An arginine on a helix of the target, bacterial guanyl-specific ribonuclease Sa, stands out at this site: the starting nanobody surrounds it with both aromatic and acidic side chains.

Target sequence: MALTAASSVFLGANATARETAPSVTDQMATVSVAELPREAQRTLTLIAQGGPFPYAKDGITFGNYEKRLPKMPRGYYHEYTVPTPGARNRGARRIICGGNQRAVDPCYYTQDHYNSFERIRE

Starting nanobody: ELQLVESGGGLVQAGGSLTVSCAASGRSISDYYMGWSRQAPGKERELVAVIFDDGRTFYADTVKGRFTISRDNAKNTLYLQMNSLKPEDTAMYYCAAFLVDPLLKTYWGQGTQVTVSG

The predicted pose of the binder on its target:
Amino acid sequence: MALTAASSVFLGANATARETAPSVTDQMATVSVAELPREAQRTLTLIAQGGPFPYAKDGITFGNYEKRLPKMPRGYYHEYTVPTPGARNRGARRIICGGNQRAVDPCYYTQDHYNSFERIRE
Amino acid sequence: ELQLVESGGGLVQAGGSLTVSCAASGRSISDYYMGWSRQAPGKERELVAVIFDDGRTFYADTVKGRFTISRDNAKNTLYLQMNSLKPEDTAMYYCAAFLVDPLLKTYWGQGTQVTVSG
Repeated sequence: MALTAASSVFLGANATARETAPSVTDQMATVSVAELPREAQRTLTLIAQGGPFPYAKDGITFGNYEKRLPKMPRGYYHEYTVPTPGARNRGARRIICGGNQRAVDPCYYTQDHYNSFERIRE
Repeated sequence: ELQLVESGGGLVQAGGSLTVSCAASGRSISDYYMGWSRQAPGKERELVAVIFDDGRTFYADTVKGRFTISRDNAKNTLYLQMNSLKPEDTAMYYCAAFLVDPLLKTYWGQGTQVTVSG
């Protein structure tokens, strides 16, 4: 198998990543899965399974236009509704996850409709 | 520790009904989110029904209105009632238990085959 050259190029690119993605995650508050409200814990479970989701917009691309999350290629982030008990609409609570559709790391929690985020940690 | 054993699968005609069951042992199912996933040949596993710790249920759009998940904590048993079955419901059906902490830990049964003819 001829994987050595590709591996070397990949490692070199990783060596510079530190300088290009500082600050946002380093300064962001965190929240553990255990500290999340029950509705957010249930939403994470469904994300890991690829659905089903209660809202039509669950799983759509999140654009990160206000740059509150680390900068990533278009299509990297997906958003999901965290149901608010008693609400008649989607409410203001969301989970945003990066990577493929079933990925649950990295994920970010907002309670204020994308105005601020906490990074979800184990 | 937790073990899940499905039963009740079989061959059924399109439009028919079937109940599959999942008997749990080792731990109480009341401590888990419980669900049914299915996998047809060549397809990804799909969670089709889930019942959360507070009794709320969610269904995949492909089965909504036709399938009903329920649990009997006293019998430590999970059920899936499947009505108005279609050939595309043909799959191996797996009982699942989801542990919230750690979130990613899932217990699976060995599956029971449901085959819908017609």

That arginine is target R42. Numbering runs sequentially along each chain and follows no antibody scheme. All structures and binding effects here are predicted by computation, and none is measured. Each variant is compared with the working design, the best so far, which at first is the starting nanobody.

## Y33W

Q: Binder Y33, in CDR1, rests against target R42 and T45. What does the larger ring of Y33W do?

A: The variant ranks far lower, and it cannot be placed reliably on the target. Tryptophan may be too bulky for the space beside the helix.

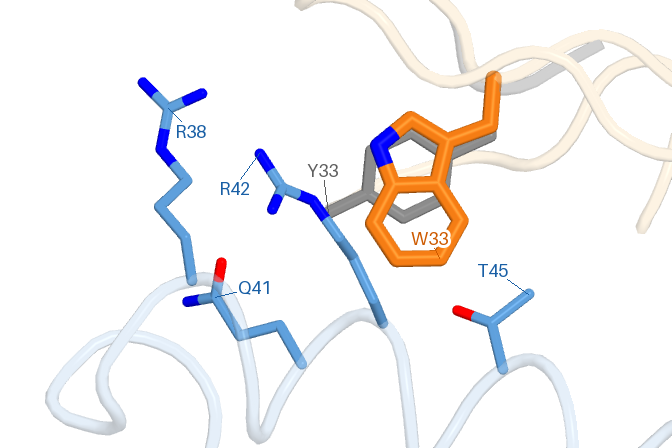
Y33W is shown with the old side chain in gray, the new one in orange, and target R38, Q41, R42 and T45 in blue. In every panel, a dashed line is a polar contact in that particular model; the text follows the consensus of the predictions, so the two can differ.

## D53W/T106S

Q: Binder D53, in CDR2, forms salt bridges with target R38 and R42, while binder T106, in CDR3, only grazes target Q49. How does D53W/T106S fare?

A: Predicted affinity is much lower, and no dependable model of the complex emerges. Losing an acid beside the arginines seems a likelier cause than trimming a marginal contact, but the mutations are not tested separately.

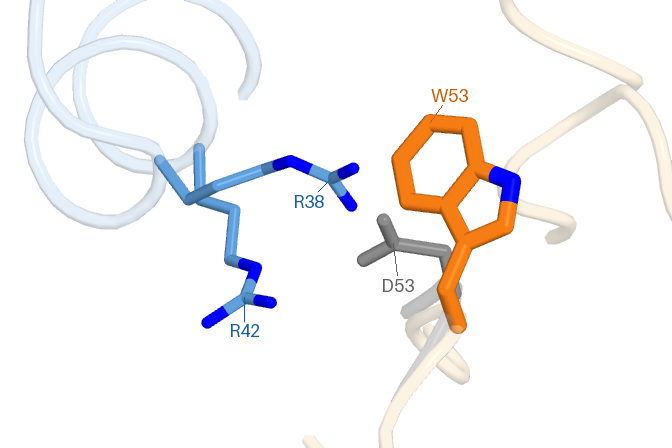
D53W is shown beside target R38 and R42.

## F52D/L104N

Q: Binder F52, in CDR2, lies against target R42 and L46, and binder L104, in CDR3, against target V104. What if F52D/L104N makes both polar?

A: The pair is expected to hurt badly, and its position on the target is uncertain. Although aspartate could in principle pair with arginine, both mutations remove nonpolar packing surface, and either could be responsible.

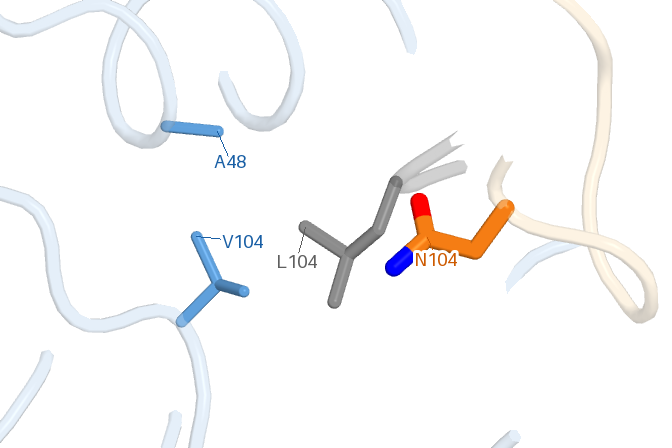
L104N is shown with target A48 and V104.

## Y33L

Q: Y33L puts a branched aliphatic side chain where the binder's tyrosine meets target R42 and T45. What follows?

A: This mutation is expected to reduce affinity sharply. With no trustworthy pose to inspect, one can only infer that hydrophobic character alone does not replace the flat, hydroxyl-bearing ring.

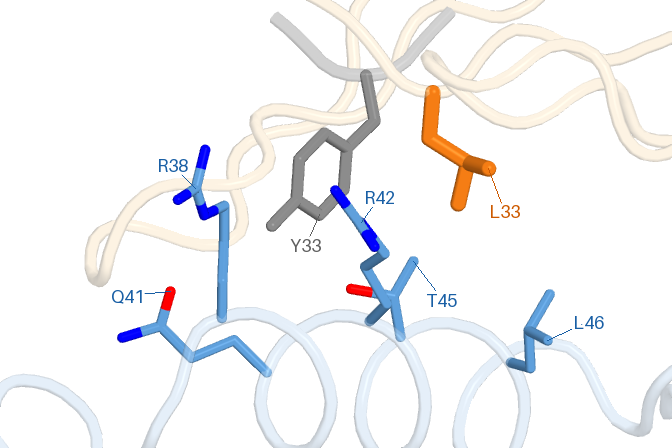
Y33L appears with target R38, Q41, R42, T45 and L46.

## Y33E

Q: Binder Y33 touches the positively charged target R42 as well as T45. How does the negative charge of Y33E compare?

A: It ranks far below the working design, with no convincing bound arrangement. Binder D53 and D54 already pair with that arginine, so another acid may crowd like charges together while giving up the ring's packing.

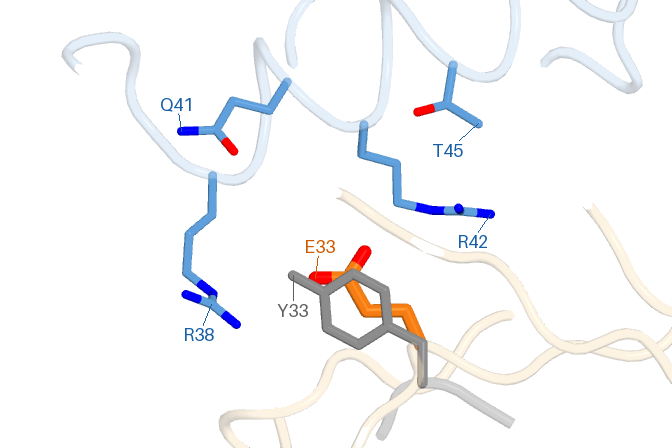
Y33E is drawn near target R38, Q41, R42 and T45.

## Y33N

Q: What happens when Y33N replaces the same ring, lying on target R42 and T45, with a small neutral amide?

A: Predicted affinity is about the same, and the working design keeps tyrosine. Binder N33 makes only a glancing contact with target R42, so the ring is evidently dispensable. The contacts do not explain why asparagine is tolerated where leucine is not.

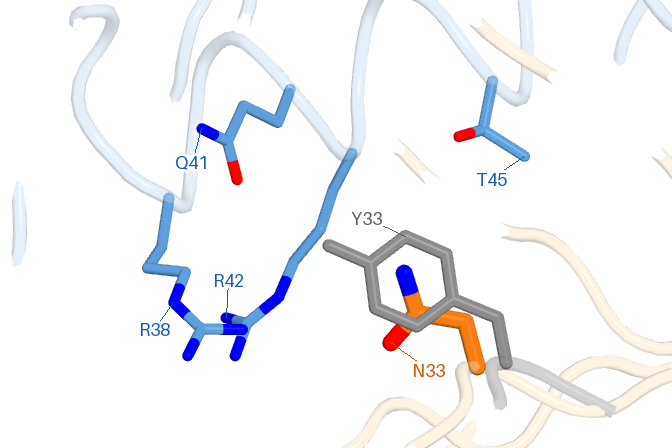
Y33N is shown alongside target R38, Q41, R42 and T45.

## F52Y/L103T

Q: Binder F52 contacts target R42 and L46, and binder L103, in CDR3, sits among target V33, L44 and T45. What is the effect of F52Y/L103T?

A: The variant is expected to hurt greatly, and its pose is unresolved. The added hydroxyl may fit poorly, or threonine may be too short and polar for the patch that leucine covers.

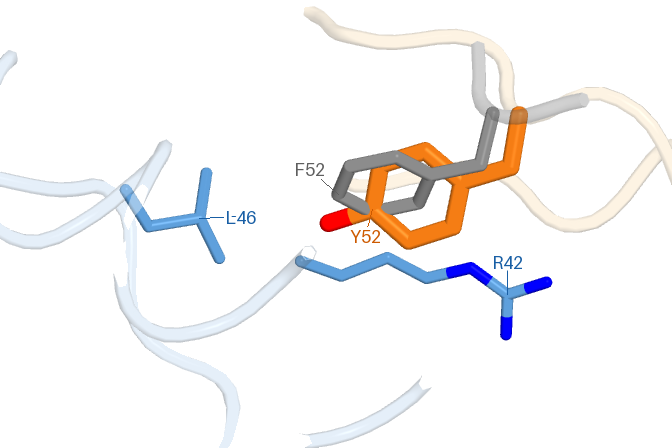
F52Y is shown next to target R42 and L46.

## F52Y/D54Q

Q: In CDR2, binder F52 leans on target R42 and L46, and binder D54 forms a salt bridge with the same arginine. Where does F52Y/D54Q rank?

A: It ranks much lower and has no reliable placement. Glutamine cannot supply the charge for a salt bridge. F52Y is shared with the previous variant, which casts suspicion on the hydroxyl without isolating it.

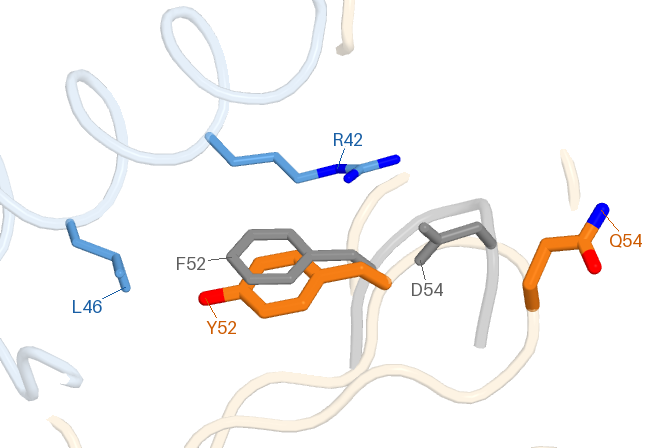
F52Y and D54Q appear with target R42 and L46.

## F98M/L103K

Q: In CDR3, binder F98 covers target T45 and Q49, while binder L103 touches target V33, L44 and T45. What does F98M/L103K do?

A: The pair is expected to enhance affinity, and the variant becomes the working design. Binder M98 keeps the phenylalanine's partners. Binder K103 reaches a different patch, lying against target D105 and E122 and forming salt bridges with them. That charge pairing is a plausible source of the gain, though this variant alone cannot apportion credit.

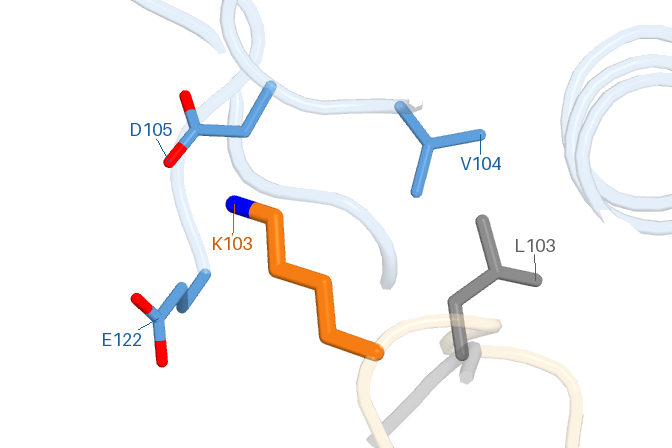
L103K is shown with target V104, D105 and E122.

## F58W/V100N

Q: In the new working design, binder F58 in CDR2 nestles against target L46, P52, F53 and P54, and binder V100 in CDR3 meets target Q41. How does F58W/V100N compare?

A: Predicted affinity is far lower, and the complex cannot be modelled with confidence. Tryptophan may overfill the space by the proline-containing loop, or asparagine may pack less well than valine.

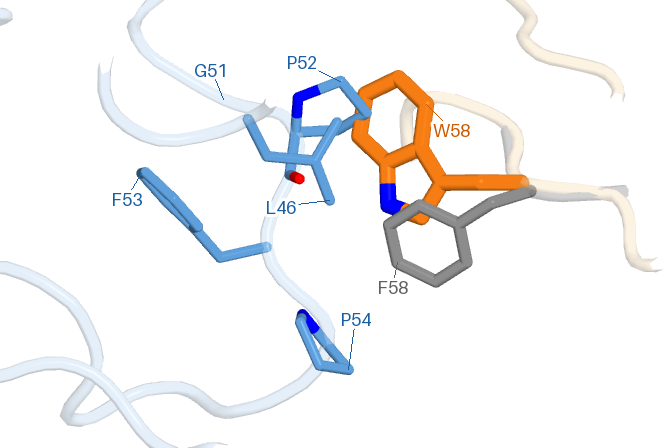
F58W is drawn with target L46, G51, P52, F53 and P54.

## F58Y

Q: F58Y adds a hydroxyl to the binder ring that contacts target L46, P52, F53 and P54. What is the result?

A: The variant ranks about level with the working design and is not carried forward. Binder Y58 retains target L46 and P54 but loses P52 and F53, while binder L104 picks up target L44. A ring of similar size seems to preserve enough packing.

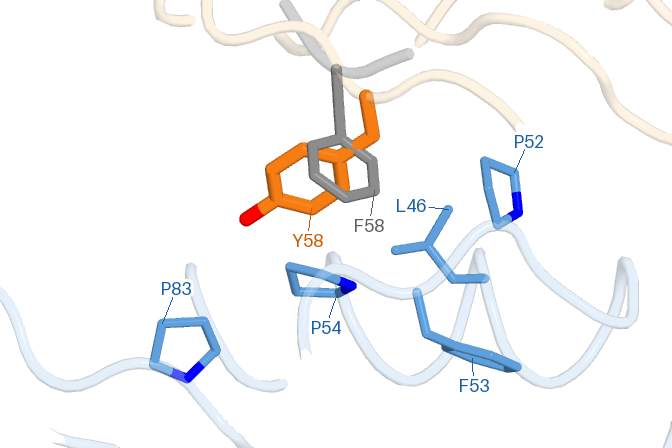
F58Y is shown among target L46, P52, F53, P54 and P83.

## Y33D

Q: Binder Y33 still rests on target R42 and T45. What does the short acid of Y33D do there?

A: It is expected to reduce affinity greatly, and no credible pose results. Aspartate is close in size to the asparagine tolerated in the earlier working design, so this result, together with Y33E, suggests that negative charge is unwelcome here.

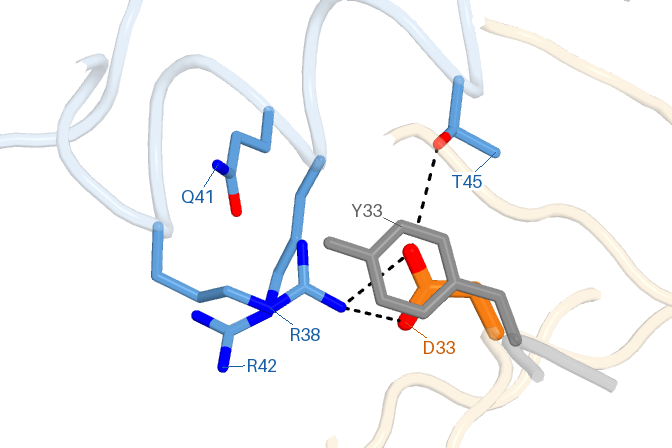
Y33D appears beside target R38, Q41, R42 and T45.

## M98F

Q: Binder M98 lies over target T45 and Q49. What happens when M98F restores the starting residue, with binder K103 still in place?

A: Predicted affinity is higher, and this variant becomes the working design. Binder F98 touches the same target residues, so the difference may lie in a flat, rigid ring fitting the helix better than flexible methionine. It also points to L103K as the source of the earlier gain.

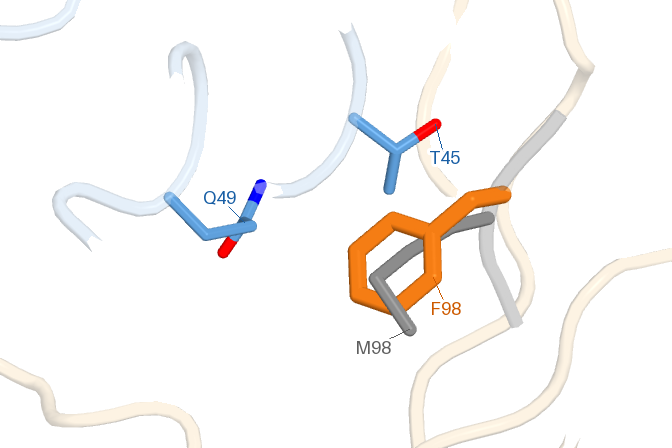
M98F is shown against target T45 and Q49.

## F58N

Q: Binder F58 spans target L46, P52, F53 and P54. How does the polar side chain of F58N fare?

A: The variant ranks far lower. Binder N58 hydrogen-bonds to the backbone of target F53 and touches F53 and P54, but no longer reaches target L46 or P52. Elsewhere, binder D54 loses its salt bridge to target R38, binder A60 leaves target P52, and binder K103 stops packing against target D105. The hydrogen bond apparently cannot repay the lost ring and the wider loosening.

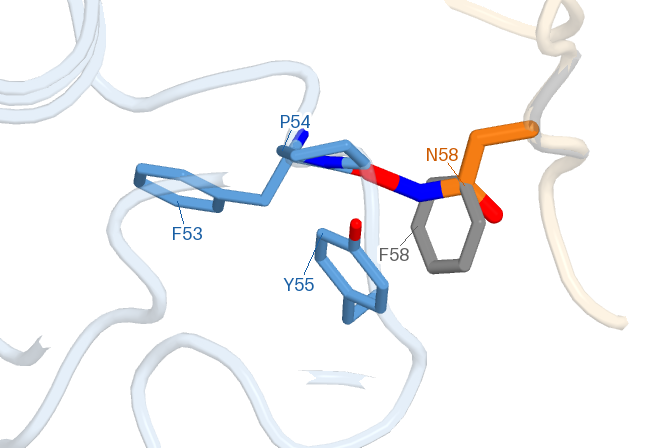
F58N is drawn with target F53, P54 and Y55.

## F52L

Q: Binder F52 now contacts just target R42. What follows when F52L exchanges its ring for an aliphatic group?

A: The mutation is expected to hurt severely, leaving the binding geometry in doubt. An aromatic face can lie along an arginine in a way that leucine cannot, which may explain the preference.

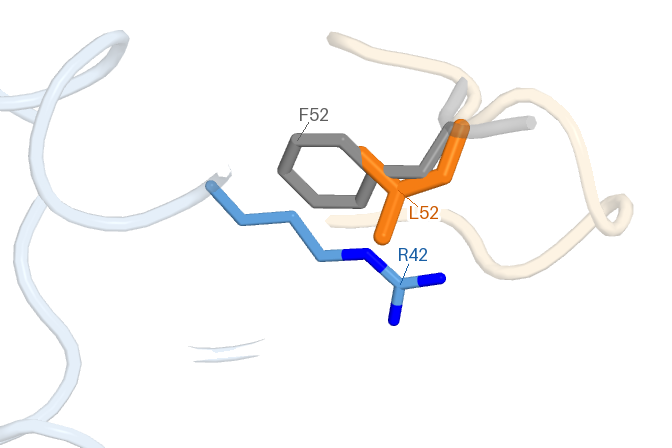
F52L is shown beside target R42.

## Y33E/P102V

Q: Binder Y33 meets target R42 and T45, and binder P102, in CDR3, tucks against target L44, A48 and V104. What does Y33E/P102V do?

A: Predicted affinity is much lower, with no well-defined pose. Y33E alone has a similar effect in the starting nanobody and could account for this, so little can be inferred about P102V.

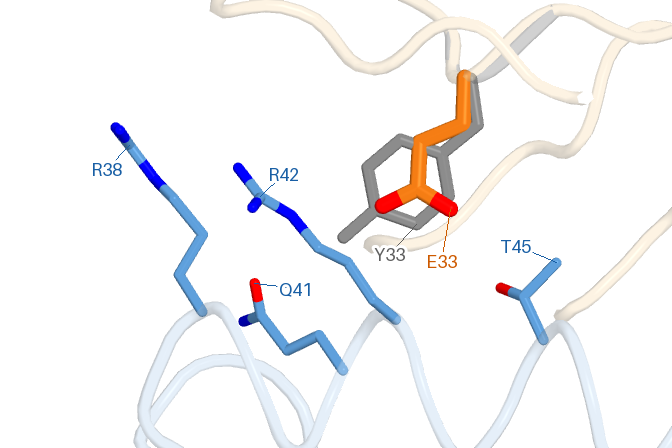
Y33E appears with target R38, Q41, R42 and T45.

## F58Y/V100L

Q: Binder F58 lies on target L46, P52, F53 and P54, and binder V100 on target Q41. Where does F58Y/V100L rank?

A: It ranks far lower. Binder Y58 keeps target L46 and P54, and binder L100 reaches target V33 as well as Q41. Binder F52 gains packing with target L46, and binder D53 with target R38. However, binder D54 loses its salt bridge to target R38, and binder A60 and D101 part from target P52 and V33, respectively. Since F58Y alone is neutral in an earlier working design, the larger leucine, or the combination, may be shifting the interface.

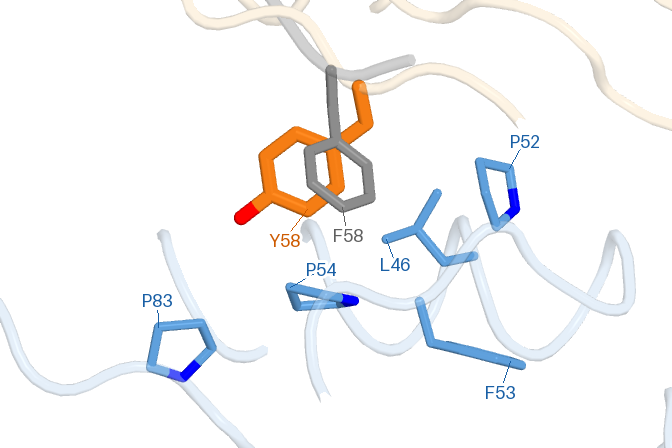
F58Y is drawn with target L46, P52, F53, P54 and P83.

## P102I

Q: Binder P102 fits against target L44, A48 and V104. What is the effect of P102I?

A: It is expected to reduce affinity, and proline stays. Binder I102 makes no consistent contact with the target. Binder L104 gains target L44, but binder D54 loses its salt bridge to target R38, and binder D101 and K103 lose their packing with target V33 and D105, respectively. Proline's constrained backbone may hold CDR3 in a shape that suits this surface.

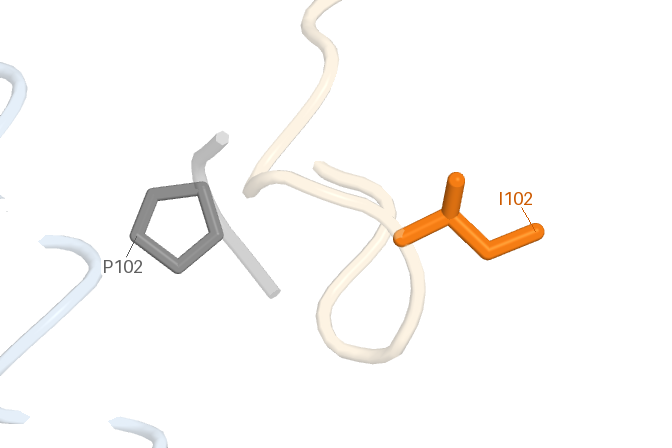
P102I is shown with no target residue near enough to be drawn.

## What the target wants

The best design overall: ELQLVESGGGLVQAGGSLTVSCAASGRSISDYYMGWSRQAPGKERELVAVIFDDGRTFYADTVKGRFTISRDNAKNTLYLQMNSLKPEDTAMYYCAAFLVDPKLKTYWGQGTQVTVSG

It differs from the starting nanobody only by L103K, ranks far higher, and has a confidently predicted interface.

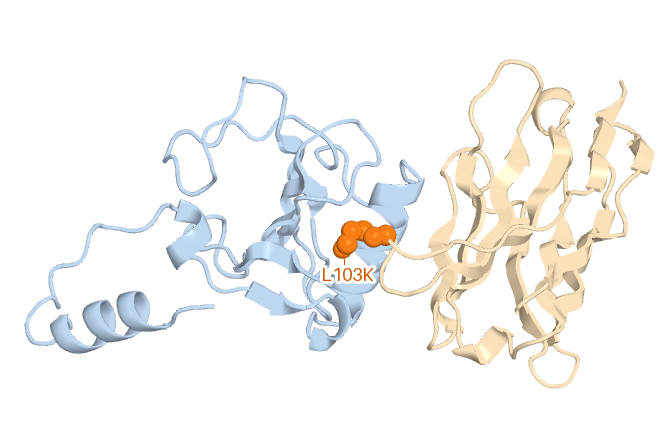
The whole final complex shows the target in pale blue and the binder in pale orange, with the L103K side chain as orange spheres.

The predictions favor lysine over leucine at binder position 103, next to the acidic target D105. The final model shows packing there without the salt bridges seen with F98M/L103K, so the preference is clearer than its mechanism. Elsewhere in CDR3, they favor phenylalanine at 98 over target T45 and Q49, proline at 102 against target L44, A48 and V104, and, more tentatively, valine at 100.

Around target R42, the favored binder has phenylalanine at 52 and tyrosine at 33, where asparagine also serves. Binder D53 and D54 supply salt bridges in this arginine-rich patch, though neither is tested alone. The target loop from P52 to P54 suits phenylalanine or tyrosine at binder position 58. Binder framework residues E44 and R45 also contact target R102, and binder L47 contacts target Q49 and P52, but no variant probes them.

On the binder, the predictions argue against acids, leucine or tryptophan at 33, losing the aromatic ring at 52 or 58, and isoleucine in place of proline at 102.